Mutations in a minibinder against a LuxR family regulator

The target was a two-component transcriptional regulator of the LuxR family, from the Bacteroidota/Chlorobiota group.

Target sequence: MKPENALIKVAIIEDNPVLRNSLKDVLNDSGRLKVVSILDSSHLIVPEYRKTLPDVALVDIGLKNNESGIDCVRVIHHYFPEIRIMMYTVFADDQKIFDSICAGASGYLLKHTPPEEITQSLIMLYEGGAPITPSIANRVLEIFREKNQPALSNWGLTAREKEILEWLAMGETYQDIADKLYISISTVRTHIMHIYEKLQVNSKIEAIRKLKP

Starting binder sequence: SRELMKRYLRYVLRELQKLAKDDEISEEIKKLLRKAIKKLKEYIKDLDEDVAQKIIKIGKKIWQLIKAKGKPNSKDVAVIFVIMRIQHLQNQ

This is the structural model for those sequences.
Amino acid sequence: MKPENALIKVAIIEDNPVLRNSLKDVLNDSGRLKVVSILDSSHLIVPEYRKTLPDVALVDIGLKNNESGIDCVRVIHHYFPEIRIMMYTVFADDQKIFDSICAGASGYLLKHTPPEEITQSLIMLYEGGAPITPSIANRVLEIFREKNQPALSNWGLTAREKEILEWLAMGETYQDIADKLYISISTVRTHIMHIYEKLQVNSKIEAIRKLKP
Amino acid sequence: SRELMKRYLRYVLRELQKLAKDDEISEEIKKLLRKAIKKLKEYIKDLDEDVAQKIIKIGKKIWQLIKAKGKPNSKDVAVIFVIMRIQHLQNQ
């Protein structure tokens, strides 16, 4: 354990020089944190961190030259798994959130977060929490639910029922489906009723959402 | 390699053990974390995917409790992050 009066060592990965300098100043002025490394790419992480020994890292996803900060997270987490990593980024889409967590991130803040709040978030990160913008917290819980939904076969849909659901998602009418399958529209309605029952949904929109877990 | 995976999972185990003692986590979630810790210790021995699936099932119960709470704190989210990483490792 680090002595309680020792400063928490912070690494920054950010390519915007104005933001880097502002973050360095705010964090160094905190009385709790010390910025020990500033990089703008993944290339030097391993040799740099062996020398500077950061406790936490603050990483932006969008780096120059089409490099993703998520790749930096993977490198850090692979070589230095004890370093806790917080994303600080403009990206709020589910895929970026999921990929960051899976790469090893333990916190996720949107860049609308004022730099003064970042100090407290990095302290929380060091102490084992997951600092997270509230809207992202809700997205994390929903991502977990979606990744743990059963595949359609696990809901007990037959092959015919899967086929019908897929055409329904493409916007086909019940009559179009009946024509394609050489069955009556009444039979299509019966299949759709069974699909809704098996998926435990009450609407076409809800049923279609199950196709995209 | 299997030894790198086990080394990483021992790190994950230490993280779960810290969370299971944290005052910001409810006793109901702590009970489930202790069950997950026991299963993770078992998983580390053989990397048996059936054991990993038991950990994921416990994670789903924890998620249900956190969602029912309505206002997850940062430690609740940290638990979900750890479970998601275990699930992701199994899928590789």

All structures and outcomes described here were computed predictions, and none was measured.

1. As a variant of the starting design, S74I was a far weaker predicted binder. On binder helix 4, S74 had rested against target M124 and A130 and shared a backbone-to-backbone hydrogen bond with A130. With isoleucine, the binder could not be placed reliably. A larger, branched side chain may have obstructed the close approach that backbone pairing requires. The starting sequence remained the working design.

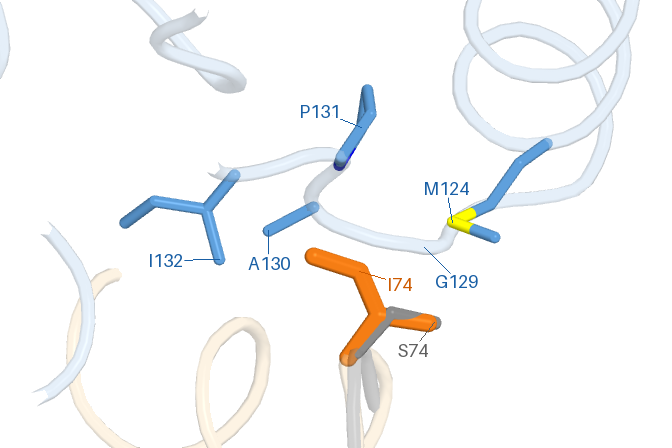
S74I laid onto the earlier pose, with the old side chain gray, the new one orange, and target residues including M124 and A130 blue. Each close-up shows one of several predicted models, with close polar atoms joined by dashes; a bond that most other predictions lack is treated as absent in the text.

2. What Y11H and K60V together did to predicted binding was strengthen it. On helix 1, histidine preserved tyrosine's packing against target P81 and E82 and its hydrogen bond to the P81 backbone. On helix 3, valine kept lysine's contact with target N148 and added F144, while binder F81 lost target A130. Nonpolar valine suits an aromatic neighbor, but neither mutation was tested alone. Both entered the working design.

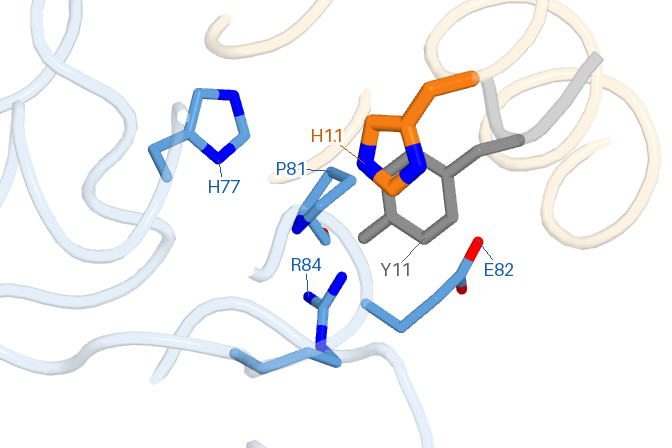
Y11H beside target H77, P81, E82 and R84.

3. The A78V and I83V variant showed poorer computed binding and was set aside. On helix 4, A78 had only grazed the target's G128 to A130 loop, whereas valine pressed against G129 and A130. Position 83 retained target F144. Binder S74 gained a hydrogen bond to the target A130 backbone, but binder F81 exchanged target A105 and I132 for A130. Extra bulk at 78 may have shifted the helix, although the shorter side chain at 83 could also have contributed.

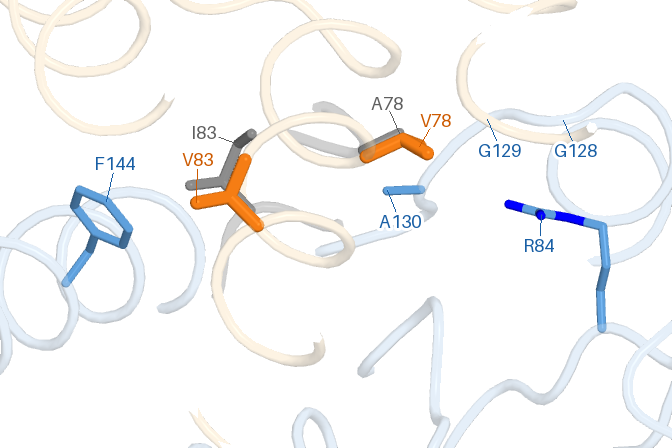
A78V and I83V with target G128, G129, A130 and F144.

4. The modelled effect of I66Y was a large reduction in target engagement, so the working design stood. I66 on helix 3 had made a hydrophobic contact with target L141, but tyrosine found no lasting partner. Its long, rigid ring probably fitted this spot poorly. A new hydrogen bond from binder Q87 to the target K147 backbone did not compensate.

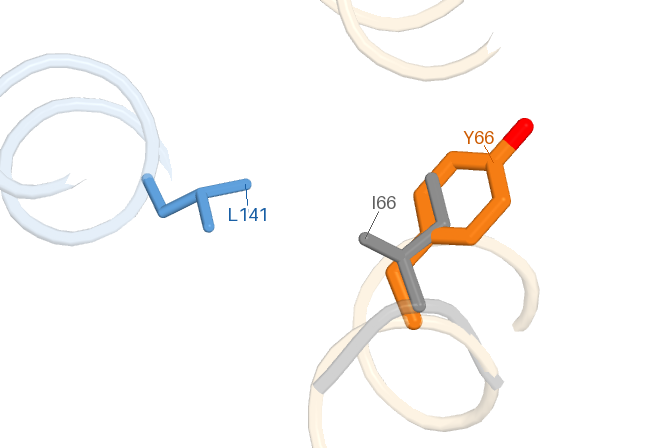
I66Y beside target L141.

5. According to the prediction, the H11S variant bound worse than the working design. Histidine had lain against target P81 and E82 and hydrogen-bonded to the P81 backbone, whereas serine only brushed target H77 and P81. Serine can also form hydrogen bonds, but it apparently lacked the reach and packing surface of a ring. H11 was retained.

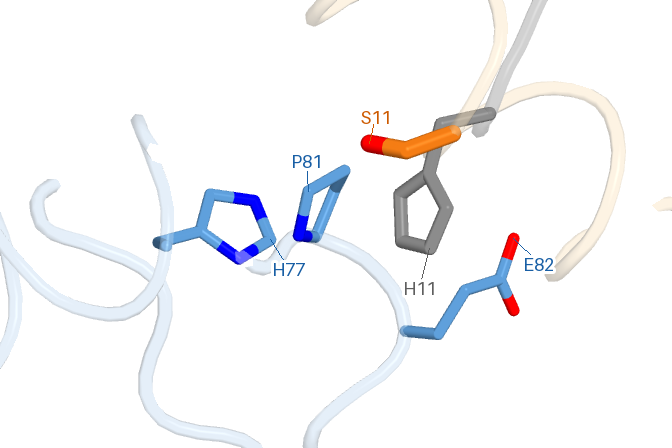
H11S with target H77, P81 and E82.

6. As a variant of the working design, A78G was predicted to be about equally effective, and it was not adopted. Alanine's light contact with target G128, G129 and A130 dwindled to A130 alone, and binder R85 lost its hydrogen bond to the target A105 backbone. The alanine methyl group therefore seemed to contribute little.

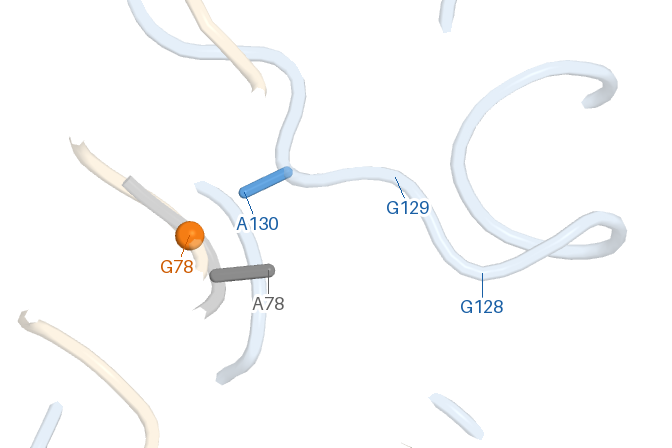
A78G beside target G128, G129 and A130.

7. N91R left predicted binding essentially as it was. Near the end of helix 4, asparagine had made no persistent contact, and the longer arginine only skimmed target K147. Two positively charged side chains cannot form a salt bridge, so the extra reach probably offered little. N91 stayed.

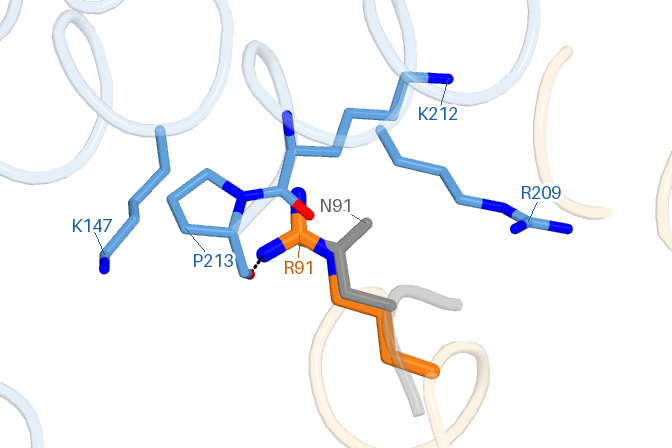
N91R with target K147, R209, K212 and P213.

8. The V60Y and R85V variant showed far poorer predicted binding and was dropped. Binder V60 had sat against target F144 and N148, while R85 on helix 4 had touched target I101 and hydrogen-bonded to the A105 backbone. No dependable arrangement of the new complex emerged. Crowding at 60, lost reach at 85, or both could have been responsible.

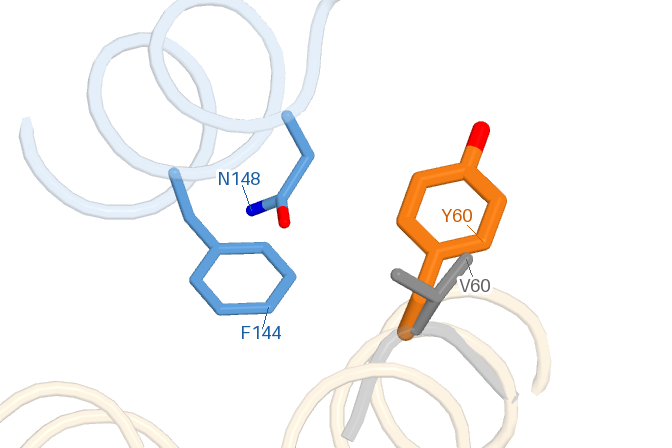
V60Y laid onto the earlier pose, beside target F144 and N148.

9. The computed effect of K67M with S74W was greatly reduced engagement, and neither was kept. On helix 3, methionine preserved lysine's contact with target L141. Tryptophan, however, lost serine's packing against target M124 and A130 along with the backbone pairing, and binder K75 lost target G129. Given design 1, bulk at 74 was the likelier cause, though this pair did not isolate it.

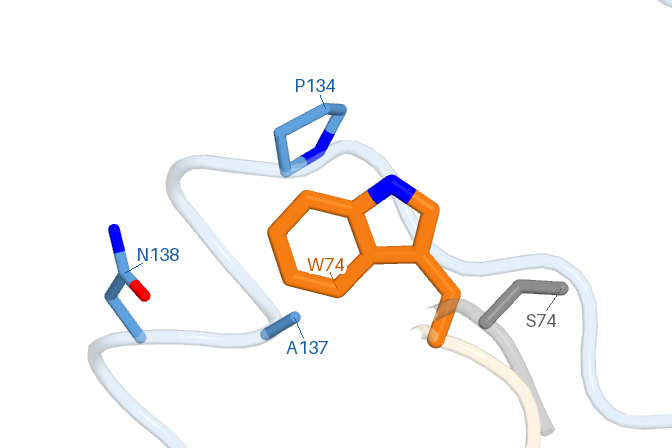
S74W with target P134, A137 and N138, the old binder laid onto the new pose.

10. According to the prediction, the R85Y variant bound much like the working design. Tyrosine gave up arginine's contacts with target I101 and A105, instead meeting target C102 and H77 and hydrogen-bonding to the latter. Binder Y8 gained packing and a hydrogen bond with target H78, while binder H11 lost its packing against target E82. These exchanges appeared to balance, and R85 stayed.

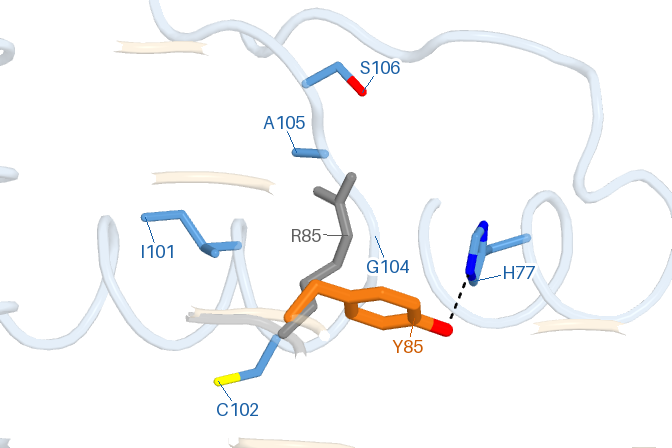
R85Y with target H77, I101, C102 and A105.

11. As a variant of the working design, F81W was a comparable binder in the prediction. On helix 4, phenylalanine had nestled among target I101, A105, S106, I132 and V140. Tryptophan kept these, added target G107 and Y108, and hydrogen-bonded to the A105 backbone. Changes elsewhere were mixed: binder I80 gained target L141, for example, but binder I83 lost target F144. The site seemed to accept a larger ring without rewarding it, and F81 was retained.

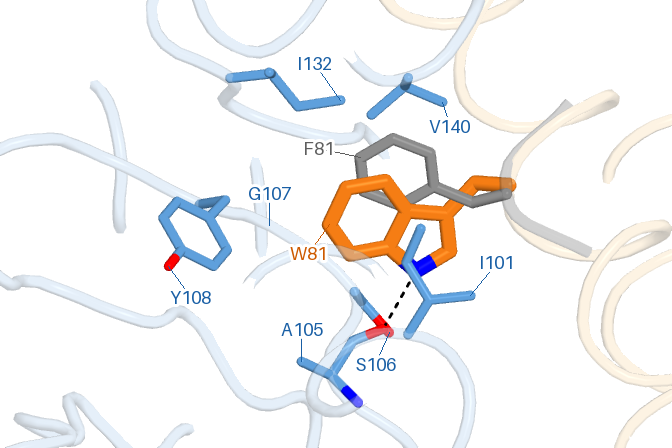
F81W among target I101, A105, Y108, I132 and V140, the old binder laid onto the new pose.

12. What V77M did to predicted binding was strengthen it greatly. On helix 4, valine had touched target A130 and I132. Methionine gave up A130, kept I132 and extended to A137, V140 and L141 on a target helix. Its long, flexible side chain probably filled hydrophobic space beyond valine's reach. Nearby, binder I80 moved from target F144 to L141, which binder I66 no longer contacted. V77M joined the working design.

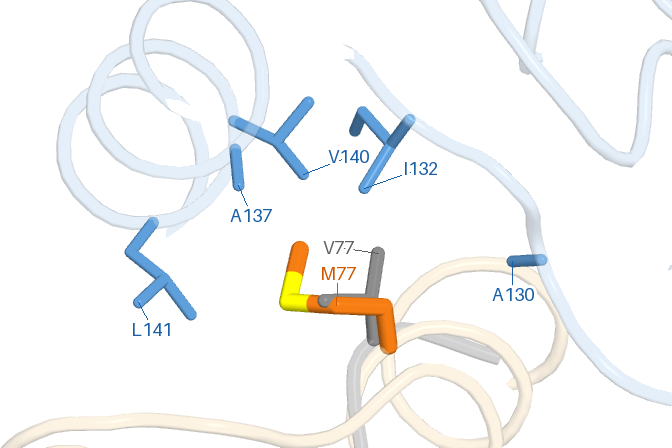
V77M with target A130, I132, A137, V140 and L141.

13. The V12E variant showed better modelled binding and was carried forward. On helix 1, valine had had no stable target partner, and glutamate made only glancing contact with target H77. Around it, binder R7 gained a hydrogen bond to the target H78 backbone, and binder Y8 switched its hydrogen bond from target H77 to H78. However, binder H11 lost hydrogen bonds to target P81 and E82, and binder E15 approached the like-charged E82. These mixed changes did not clearly explain the gain.

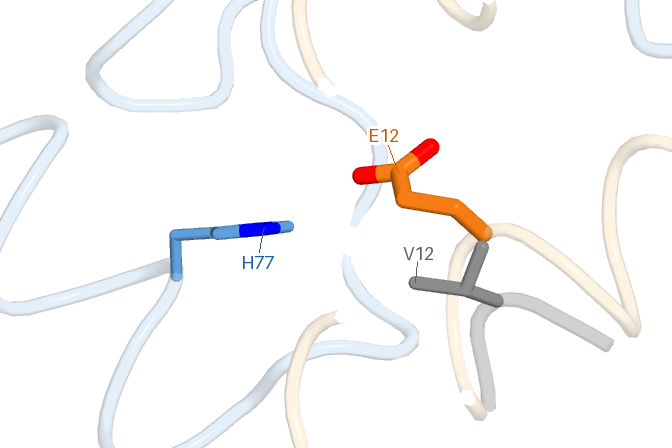
V12E beside target H77.

14. With Q53E, predicted target engagement was comparable to that of the working design. Neither glutamine nor glutamate made a sustained target contact from this helix 3 position, so the added charge presumably had little to act on. The mutation was not kept.

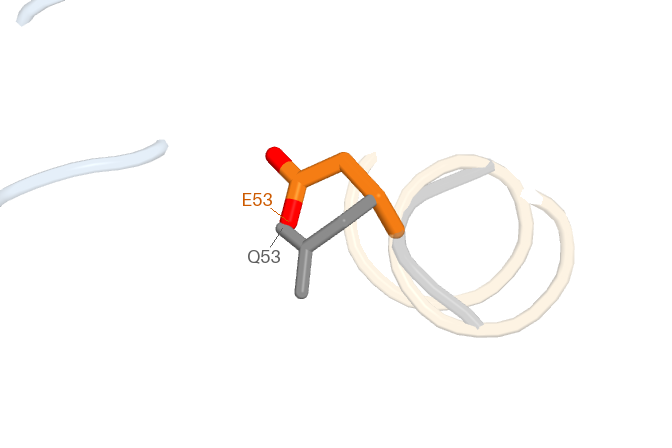
Q53E, the old binder laid onto the new pose, with no target residue near enough to draw.

15. According to the prediction, the W63Y and N91S variant bound about as well as the working design. On helix 3, tyrosine kept tryptophan's contacts with target F144 and R145 and replaced its hydrogen bond to the target L141 backbone with packing against that residue. Position 91 remained unengaged, and binder V60 lost target L152. Either aromatic ring seemed able to cover this patch. Neither mutation was adopted.

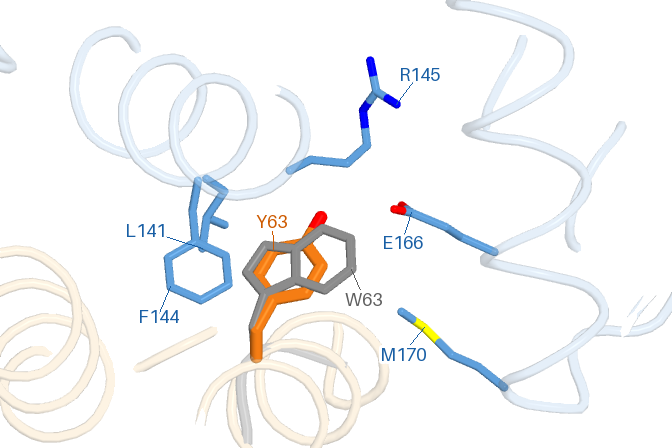
W63Y with target L141, F144 and R145, the old binder laid onto the new pose.

The best overall was design 13, which carried Y11H, V12E, K60V and V77M. Its predicted binding was far better than that of the starting design, and its interface was modelled with confidence.

Final binder sequence: SRELMKRYLRHELRELQKLAKDDEISEEIKKLLRKAIKKLKEYIKDLDEDVAQKIIKIGVKIWQLIKAKGKPNSKDMAVIFVIMRIQHLQNQ

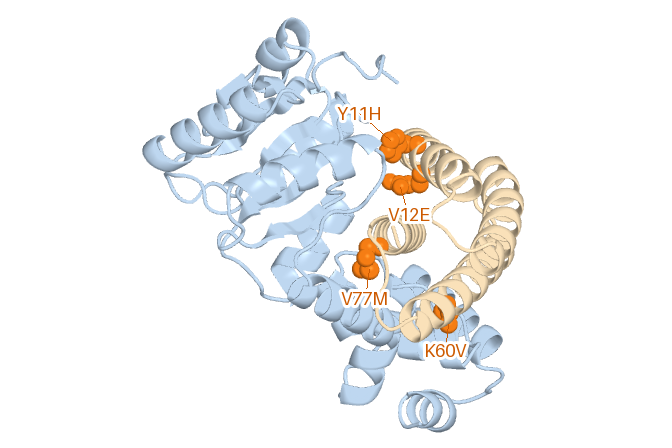
The whole final complex, with the target pale blue, the binder pale orange, and side chains that differ from the start as orange spheres.

Against this target, the predictions favored a hydrophobic face on binder helix 4. Methionine at 77 gave the largest gain, reaching target I132, A137, V140 and L141. An aromatic residue at 81 lay between target I101 and V140, while binder I80, I83 and M84 together covered target F98, L141 and F144. Helix 3 extended this surface with valine at 60 and tryptophan or tyrosine at 63.

At the more polar edge, the predictions favored histidine over serine at binder position 11 and glutamate over valine at 12, and accepted arginine or tyrosine at 85. Binder R14 and E15 formed salt bridges with target E82 and R84, respectively, although neither was varied. The mutations tried at binder positions 53 and 91 offered no benefit.

Beside the target's G128 to A130 loop, the predictions favored small binder residues: serine at 74 and alanine or glycine at 78. They argued against bulk at 74, tyrosine at 66, and the combinations A78V with I83V and V60Y with R85V.